# Designing a nanobody against YhbY

The target is the ribosome assembly RNA-binding protein YhbY from Calditrichota.

Target sequence: MLSGKEKRALRAQGNQLRTEIWVGKEGISEGTLKALENSFNTKELVKIKLQENCPLEKQEVADILCRKTRSELVQILGNTILLYRPLPEEQ

Starting nanobody, numbered sequentially along the chain: EVQLLESGGGLVQPGGSLRLSCAASGFTIIEHGMSWVRQAPGKGPEWVSGIGPRGGSIYYADSVKGRFTISRDNSKNTLYLQMNSLRAEDTAVYYCARLLLIQSGWTVLYRGQGTLVTVSS

Predicted complex (target, then binder):
Amino acid sequence: MLSGKEKRALRAQGNQLRTEIWVGKEGISEGTLKALENSFNTKELVKIKLQENCPLEKQEVADILCRKTRSELVQILGNTILLYRPLPEEQ
Amino acid sequence: EVQLLESGGGLVQPGGSLRLSCAASGFTIIEHGMSWVRQAPGKGPEWVSGIGPRGGSIYYADSVKGRFTISRDNSKNTLYLQMNSLRAEDTAVYYCARLLLIQSGWTVLYRGQGTLVTVSS
Repeated sequence: MLSGKEKRALRAQGNQLRTEIWVGKEGISEGTLKALENSFNTKELVKIKLQENCPLEKQEVADILCRKTRSELVQILGNTILLYRPLPEEQ
Repeated sequence: EVQLLESGGGLVQPGGSLRLSCAASGFTIIEHGMSWVRQAPGKGPEWVSGIGPRGGSIYYADSVKGRFTISRDNSKNTLYLQMNSLRAEDTAVYYCARLLLIQSGWTVLYRGQGTLVTVSS
């Protein structure tokens, strides 16, 4: 679980990220989840944007994405969601 | 609160050795990937070495491979960088850091104040 200091640092880094994932009128699709999972295979901080035609509320999108990808919510700002997932531990 | 405190820097002649230490508090270093990053005057930060969480893999930049050794002492919550065969181009402020992997590569999530290493004859 992220501390408040960690979330503040992650939010600061997130301000400079480009959106990688968009959620539009189809809501969260299998393709959405696969794309997000692929991003998390090489990155720890990912920015998602909800398009105006998205039928889901932003908190609902954040909750579903966090559950499905085992990531943690860093920030919801406007129509953007910032998620964090550390890379897997090595053996 | 997370704190990192580097020490062990100083003035050394080319070919010499130094051992840097980084005392961590507010978190347990074995649970995180940790790195050494250096910054020479007027240059951007350069990644030097990294060690993965829980006995994970060890990595070195090509410029230091074979000369530098990263290690940690979990009982002292301390990260080390043994630097041998030092060269003038190794002159920099060395930071102990936790990095974050992002779109453009890596960035510093947090670091200490640094310790200065000067290699000069």

Every structure here is predicted, and every binding outcome is inferred from those predictions rather than measured.

Round 1. With L109V, the binder may well bind the target far less avidly than the starting design, according to the prediction. L109, in the binder's CDR3 loop, rests against A9 and L10 on a target helix. Valine is also hydrophobic, but it is shorter and branches closer to the backbone, so it probably cannot reach this patch as well. The variant has no reliable placement on the target, and leucine stays.

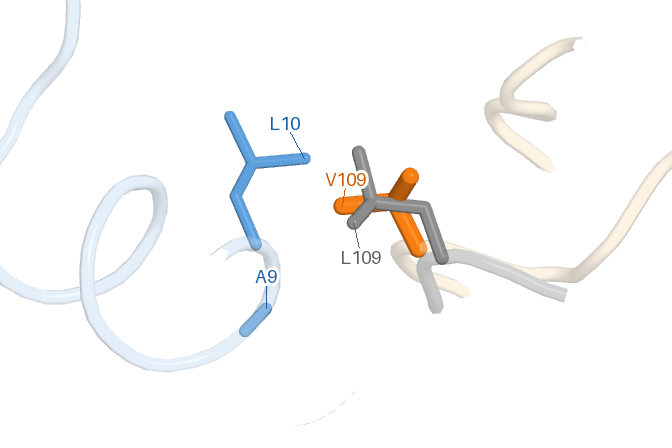
L109V beside target A9 and L10, with the old side chain in gray, the new one in orange and the target's residues in blue. Each close-up shows one of several predicted models, with close polar atoms joined by dashes; a bond that most other predictions lack is treated as absent in the text.

Round 2. When R54N is modeled, the complex with the target is essentially unaffected. R54, in CDR2, only grazes the target's E89, and asparagine makes no lasting contact. The arginine seems to contribute too little in this design for its charge to be missed. The replacement is not carried forward.

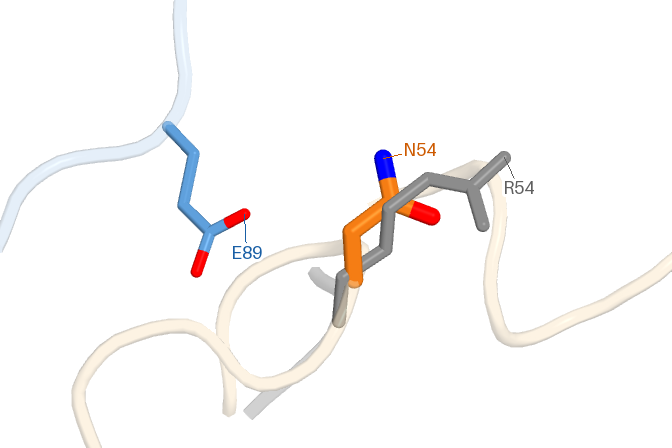
R54N, shown with target E89.

Round 3. The way I see it, Q103E is a large predicted loss for binding. The CDR3 glutamine lies against target loop residues L17, R18, E20 and K43, hydrogen bonding to E20 and to the backbone of R18. Glutamate has nearly the same shape, but it lacks the amide's hydrogen bond donor and would bring a negative charge toward E20. That may be why the variant finds no convincing position. Q103 stays.

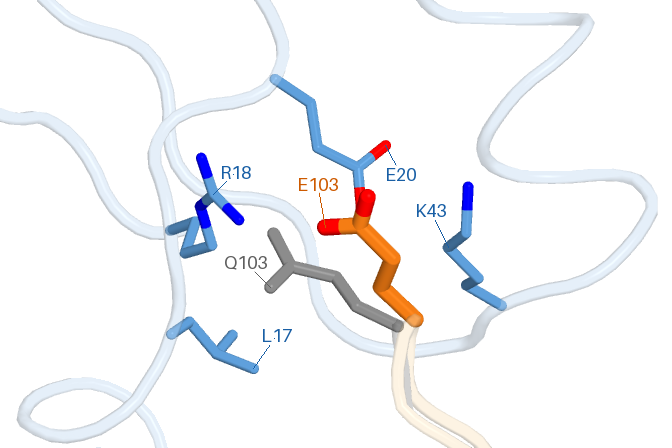
Q103E among target L17, R18, E20 and K43.

Round 4. Relative to the running best, R98L is predicted to weaken the association with the target greatly. R98, at the start of CDR3, forms a salt bridge with E6 on a target helix and a hydrogen bond to Y84 on a target strand. Leucine's hydrocarbon side chain can supply neither, a likely reason that no dependable complex emerges. Arginine is retained.

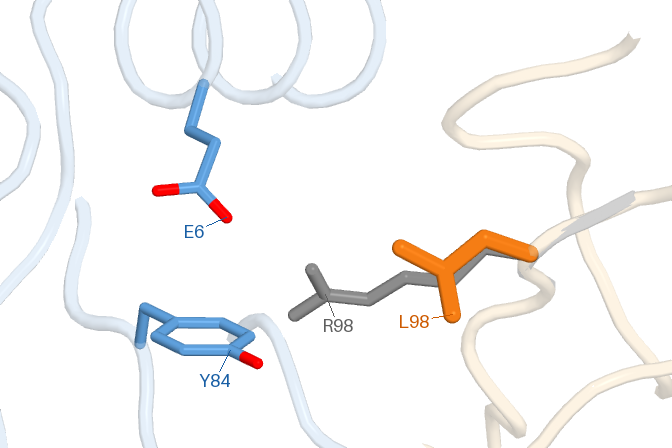
R98L laid onto the earlier design's pose, with target E6 and Y84.

Round 5. The L100Y variant looks, in the model, like a far worse binder than the running best. L100 of CDR3 nestles among the target's L10, Q13, E44, L45 and Y84, where helix, loop and strands meet. A site this enclosed plausibly has no room for a larger, rigid ring, although the variant's placement is too uncertain to show a particular clash. L100 is kept.

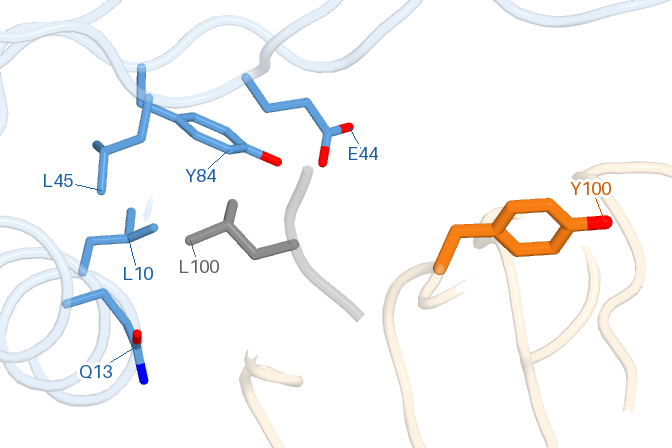
L100Y superimposed on the earlier design's pose, with target L10, Q13, E44, L45 and Y84.

Round 6. The computed outcome of I102R is a large loss of binding to the target. I102, also in CDR3, makes a hydrophobic contact with the target's L17, whereas the arginine variant cannot be placed with confidence. A long, charged side chain is probably a poor substitute against a leucine. Even a residue with a modest footprint can be hard to replace, and isoleucine stays.

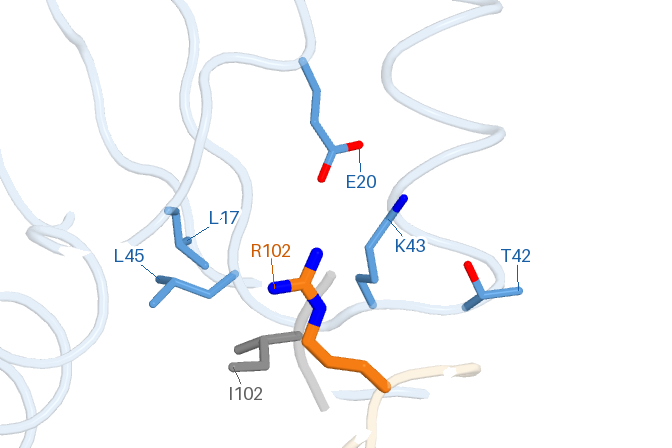
I102R laid onto the earlier design's pose, near target L17, E20, T42, K43 and L45.

Round 7. With R98T, the binder is expected to bind the target much less avidly. Threonine can form hydrogen bonds, but it is uncharged and probably too short to span the distance to target E6 and Y84. As with leucine here, no trustworthy arrangement appears. Together the two replacements suggest a need for arginine's reach and charge, and the starting design remains the running best.

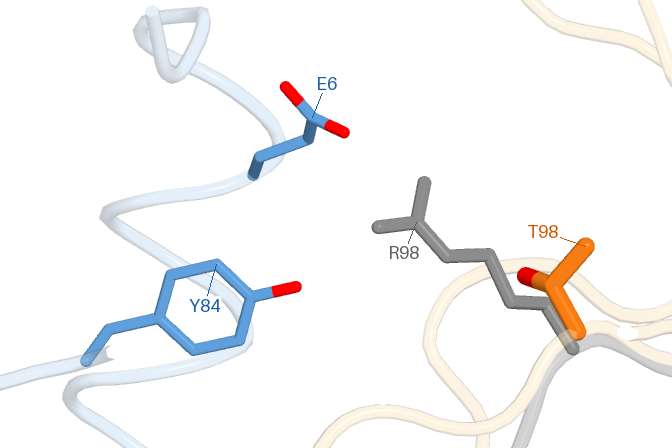
R98T overlaid on the earlier design's pose, with target E6 and Y84.

Round 8. When Q103K is modeled, the complex with the target is severely destabilized. Lysine might seem a natural partner for the target's E20, yet the variant has no well-defined binding position. The same site holds the target's positive R18 and K43, and lysine presumably cannot reproduce the geometry with which glutamine bonds to both E20 and the R18 backbone. Glutamine is kept.

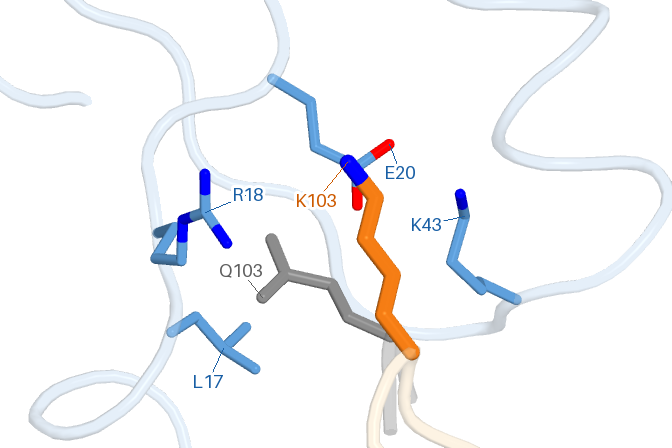
Q103K laid onto the earlier design's pose, among target L17, R18, E20 and K43.

Round 9. As I read the prediction, T107V is a non-event for binding. T107, in CDR3, both touches the target's Q13 and hydrogen bonds to it. Valine has a methyl in place of the hydroxyl, so it keeps the contact and loses the bond. That bond appears to be worth little, perhaps because water can satisfy the same groups. The running best keeps threonine.

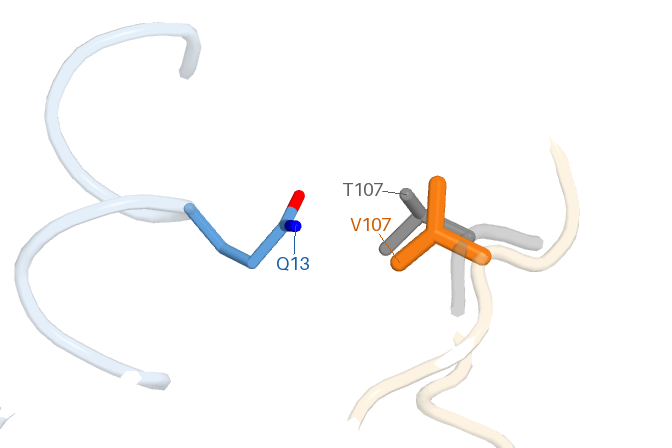
T107V next to target Q13.

Round 10. Relative to the running best, G56K strengthens the predicted association with the target. Glycine at this CDR2 position has no persistent contact. Lysine leans against the target's loop residue E89, and the backbones of binder K56 and R54 both gain hydrogen bonds to it. Since these bonds come from the main chain, the benefit may owe as much to how CDR2 sits as to the added charge. G56K is carried forward.

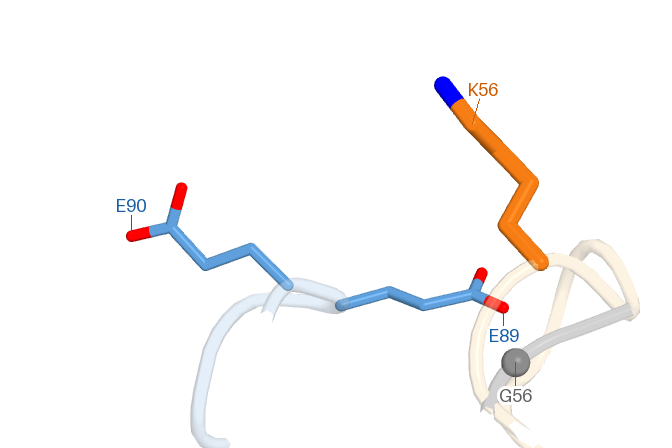
G56K, shown with target E89 and E90.

Round 11. The L101K variant looks like a far better binder than the running best in the prediction. L101, in CDR3, holds target E44 through main-chain hydrogen bonds and lies against E44 and L87. Lysine preserves all of this, adds contact with target K43 and hydrogen bonds to the backbone of target T42. Its hydrocarbon stem apparently does leucine's job while its amino group reaches a new partner. Elsewhere, binder W106 settles against target L87, while binder K56 and T107 lose their packing against target E89 and Q13, respectively. The running best is now G56K/L101K.

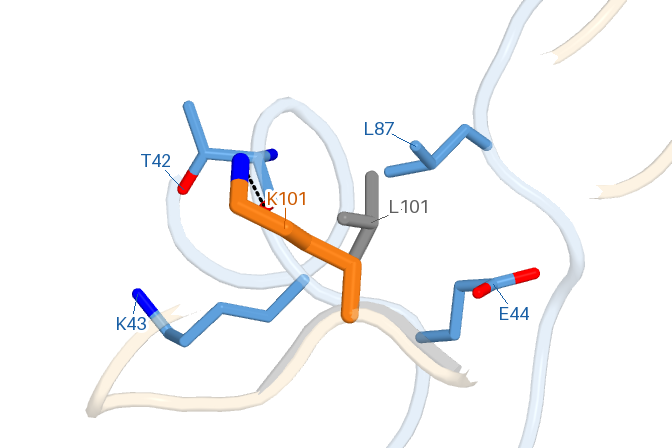
L101K with target T42, K43, E44 and L87.

Round 12. The outcome of V108I is a predicted loss of binding to the target. This CDR3 position hydrogen bonds through its backbone to target Q13 with either side chain, so the local contact does not explain the result. Farther away, binder E1 gains a salt bridge with target K5, and binder T107 regains its packing against Q13. However, binder K101 loses its bond to target T42, and binder W106 leaves target L87. The extra bulk may shift the loop at the expense of more valuable contacts. Valine stays.

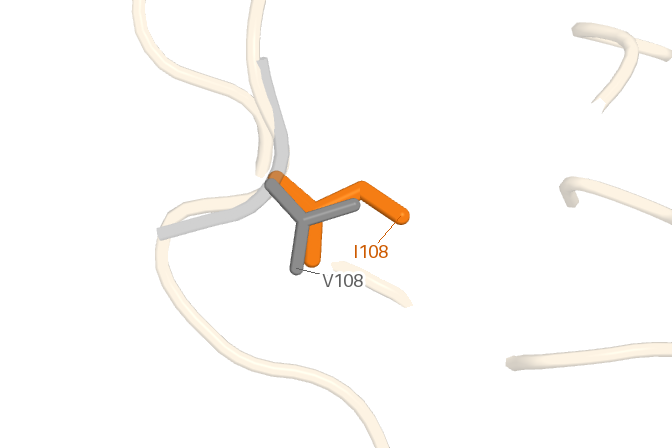
V108I, with no target residue close enough to be drawn.

Round 13. With Q103E, now made on G56K/L101K, the binder is predicted to bind the target less avidly. This time the model does place the glutamate: it sits close to the like charge of target E20, and glutamine's packing and hydrogen bonds are gone. This supports the repulsion proposed in round 3. The penalty is milder than it is there, possibly because the rest of the interface now holds better. The replacement is dropped.

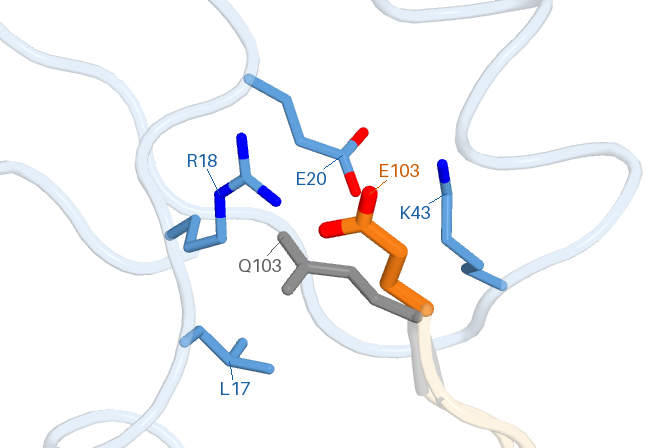
Q103E, shown with target L17, R18, E20 and K43.

Round 14. When L100K is modeled, the complex with the target is strongly destabilized, leaving no credible docked arrangement. Lysine in leucine's place would put a charge near target L10, L45 and Y84, where shedding its water is likely to be costly even with target E44 close by. Taken with the tyrosine result, this suggests that the site selects for both shape and nonpolar character. The same exchange thus fares very differently at neighboring binder positions 100 and 101. L100 remains.

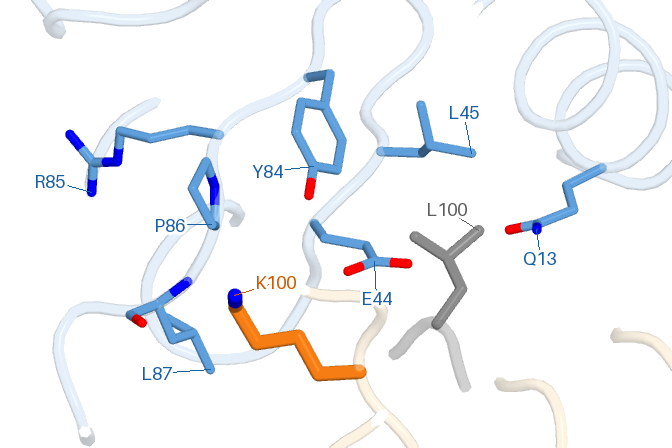
L100K among target Q13, E44, L45, Y84, R85, P86 and L87.

Round 15. The way I see it, Q103M is a heavy loss for modeled binding. Methionine keeps only a contact with target E20 and makes none of glutamine's hydrogen bonds. The damage spreads along CDR3: binder K101 loses its bond to target T42, W106 its contact with target L87, and V108 its backbone bond to target Q13. With acidic, basic and nonpolar substitutes all disfavored, glutamine's neutral amide seems to help anchor the whole loop, and it stays.

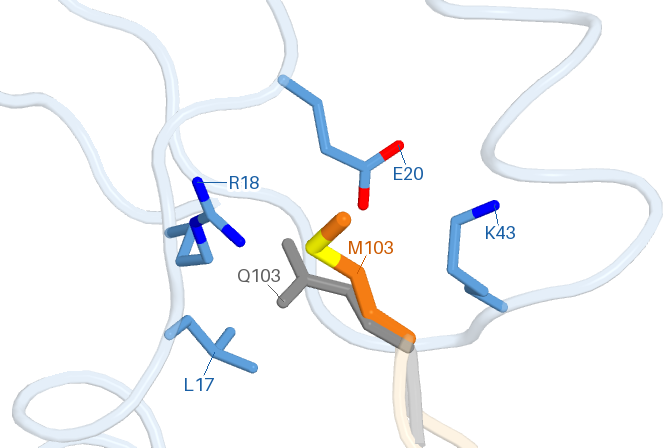
Q103M beside target L17, R18, E20 and K43.

Round 16. Relative to the running best, E31V is computed to strengthen the association with the target. E31, in CDR1, has no stable contact, and valine merely brushes the target's P86, so direct contacts explain little of the gain. One possibility is that removing a negative charge eases the approach to the acidic end of the target chain around E89. The running best becomes E31V/G56K/L101K.

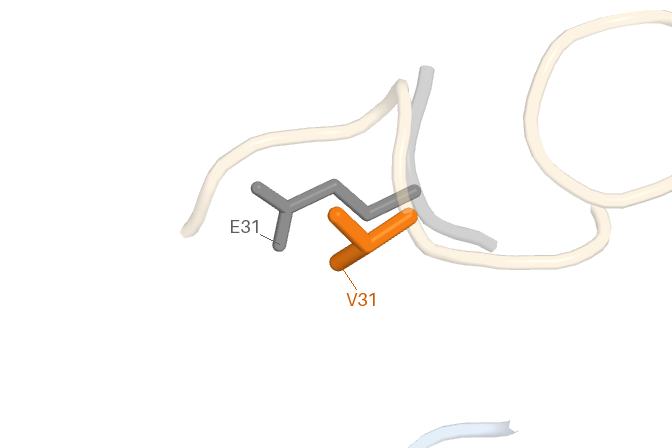
E31V, with no target residue near enough to appear.

Round 17. The K56G variant looks like neither a better nor a worse binder than the running best, as modeled. By now binder K56 only skims the target's Q91, and the restored glycine makes no consistent contact. The lysine that helps in round 10 seems dispensable after the later replacements, a reminder that a residue's value depends on the design around it. With no gain from reverting, K56 is kept.

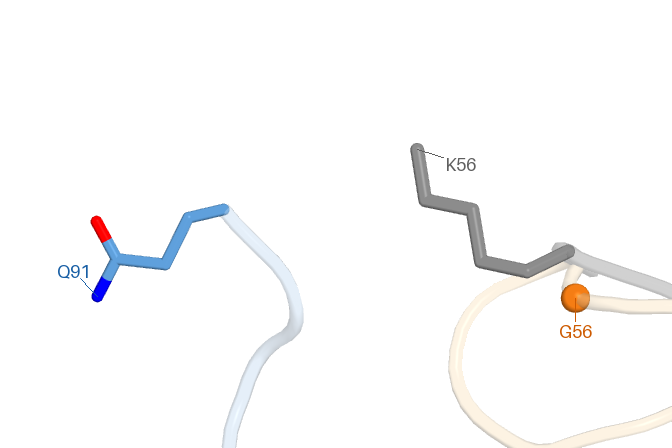
K56G, shown with target Q91.

The overall best is E31V/G56K/L101K, which has a confidently modeled interface and is predicted to bind far better than the starting design.

Final sequence: EVQLLESGGGLVQPGGSLRLSCAASGFTIIVHGMSWVRQAPGKGPEWVSGIGPRGKSIYYADSVKGRFTISRDNSKNTLYLQMNSLRAEDTAVYYCARLLKIQSGWTVLYRGQGTLVTVSS

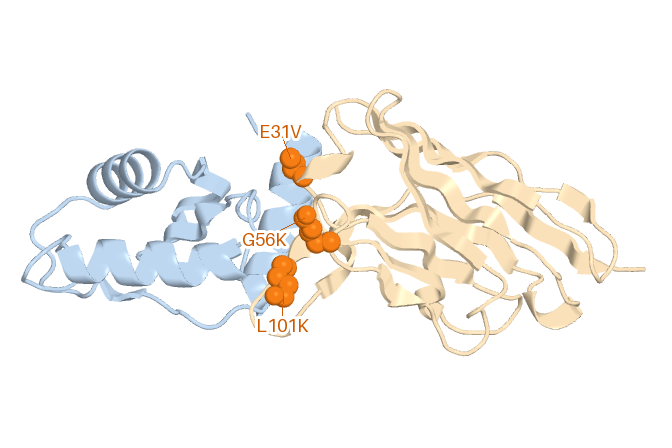
The whole final complex, with the target in pale blue, the binder in pale orange and the side chains that differ from the start as orange spheres.

Against this target, the predictions favor an interface carried by CDR3. They favor arginine at binder position 98 to reach target E6 and Y84, leucine at 100 to fit among target L10, L45 and Y84, and glutamine at 103 to bond with target E20 and the R18 backbone. Isoleucine at 102 suits the target's L17, and leucine at 109 suits its A9 and L10. At 101, lysine is strongly preferred to leucine, probably because it reaches the backbone of target T42 while keeping the main-chain bonds to E44.

Around this core, the predictions prefer valine to glutamate at binder position 31. They tolerate asparagine at 54 and valine at 107 in the starting design, though R54 forms a salt bridge with target E89 in the final one and may matter more there. Lysine at 56 is optional in the final design. What they disfavor is shortening the side chain at 98 or 109, putting a charge at 100 or 102, adding bulk at 100 or 108, and giving up the amide at 103.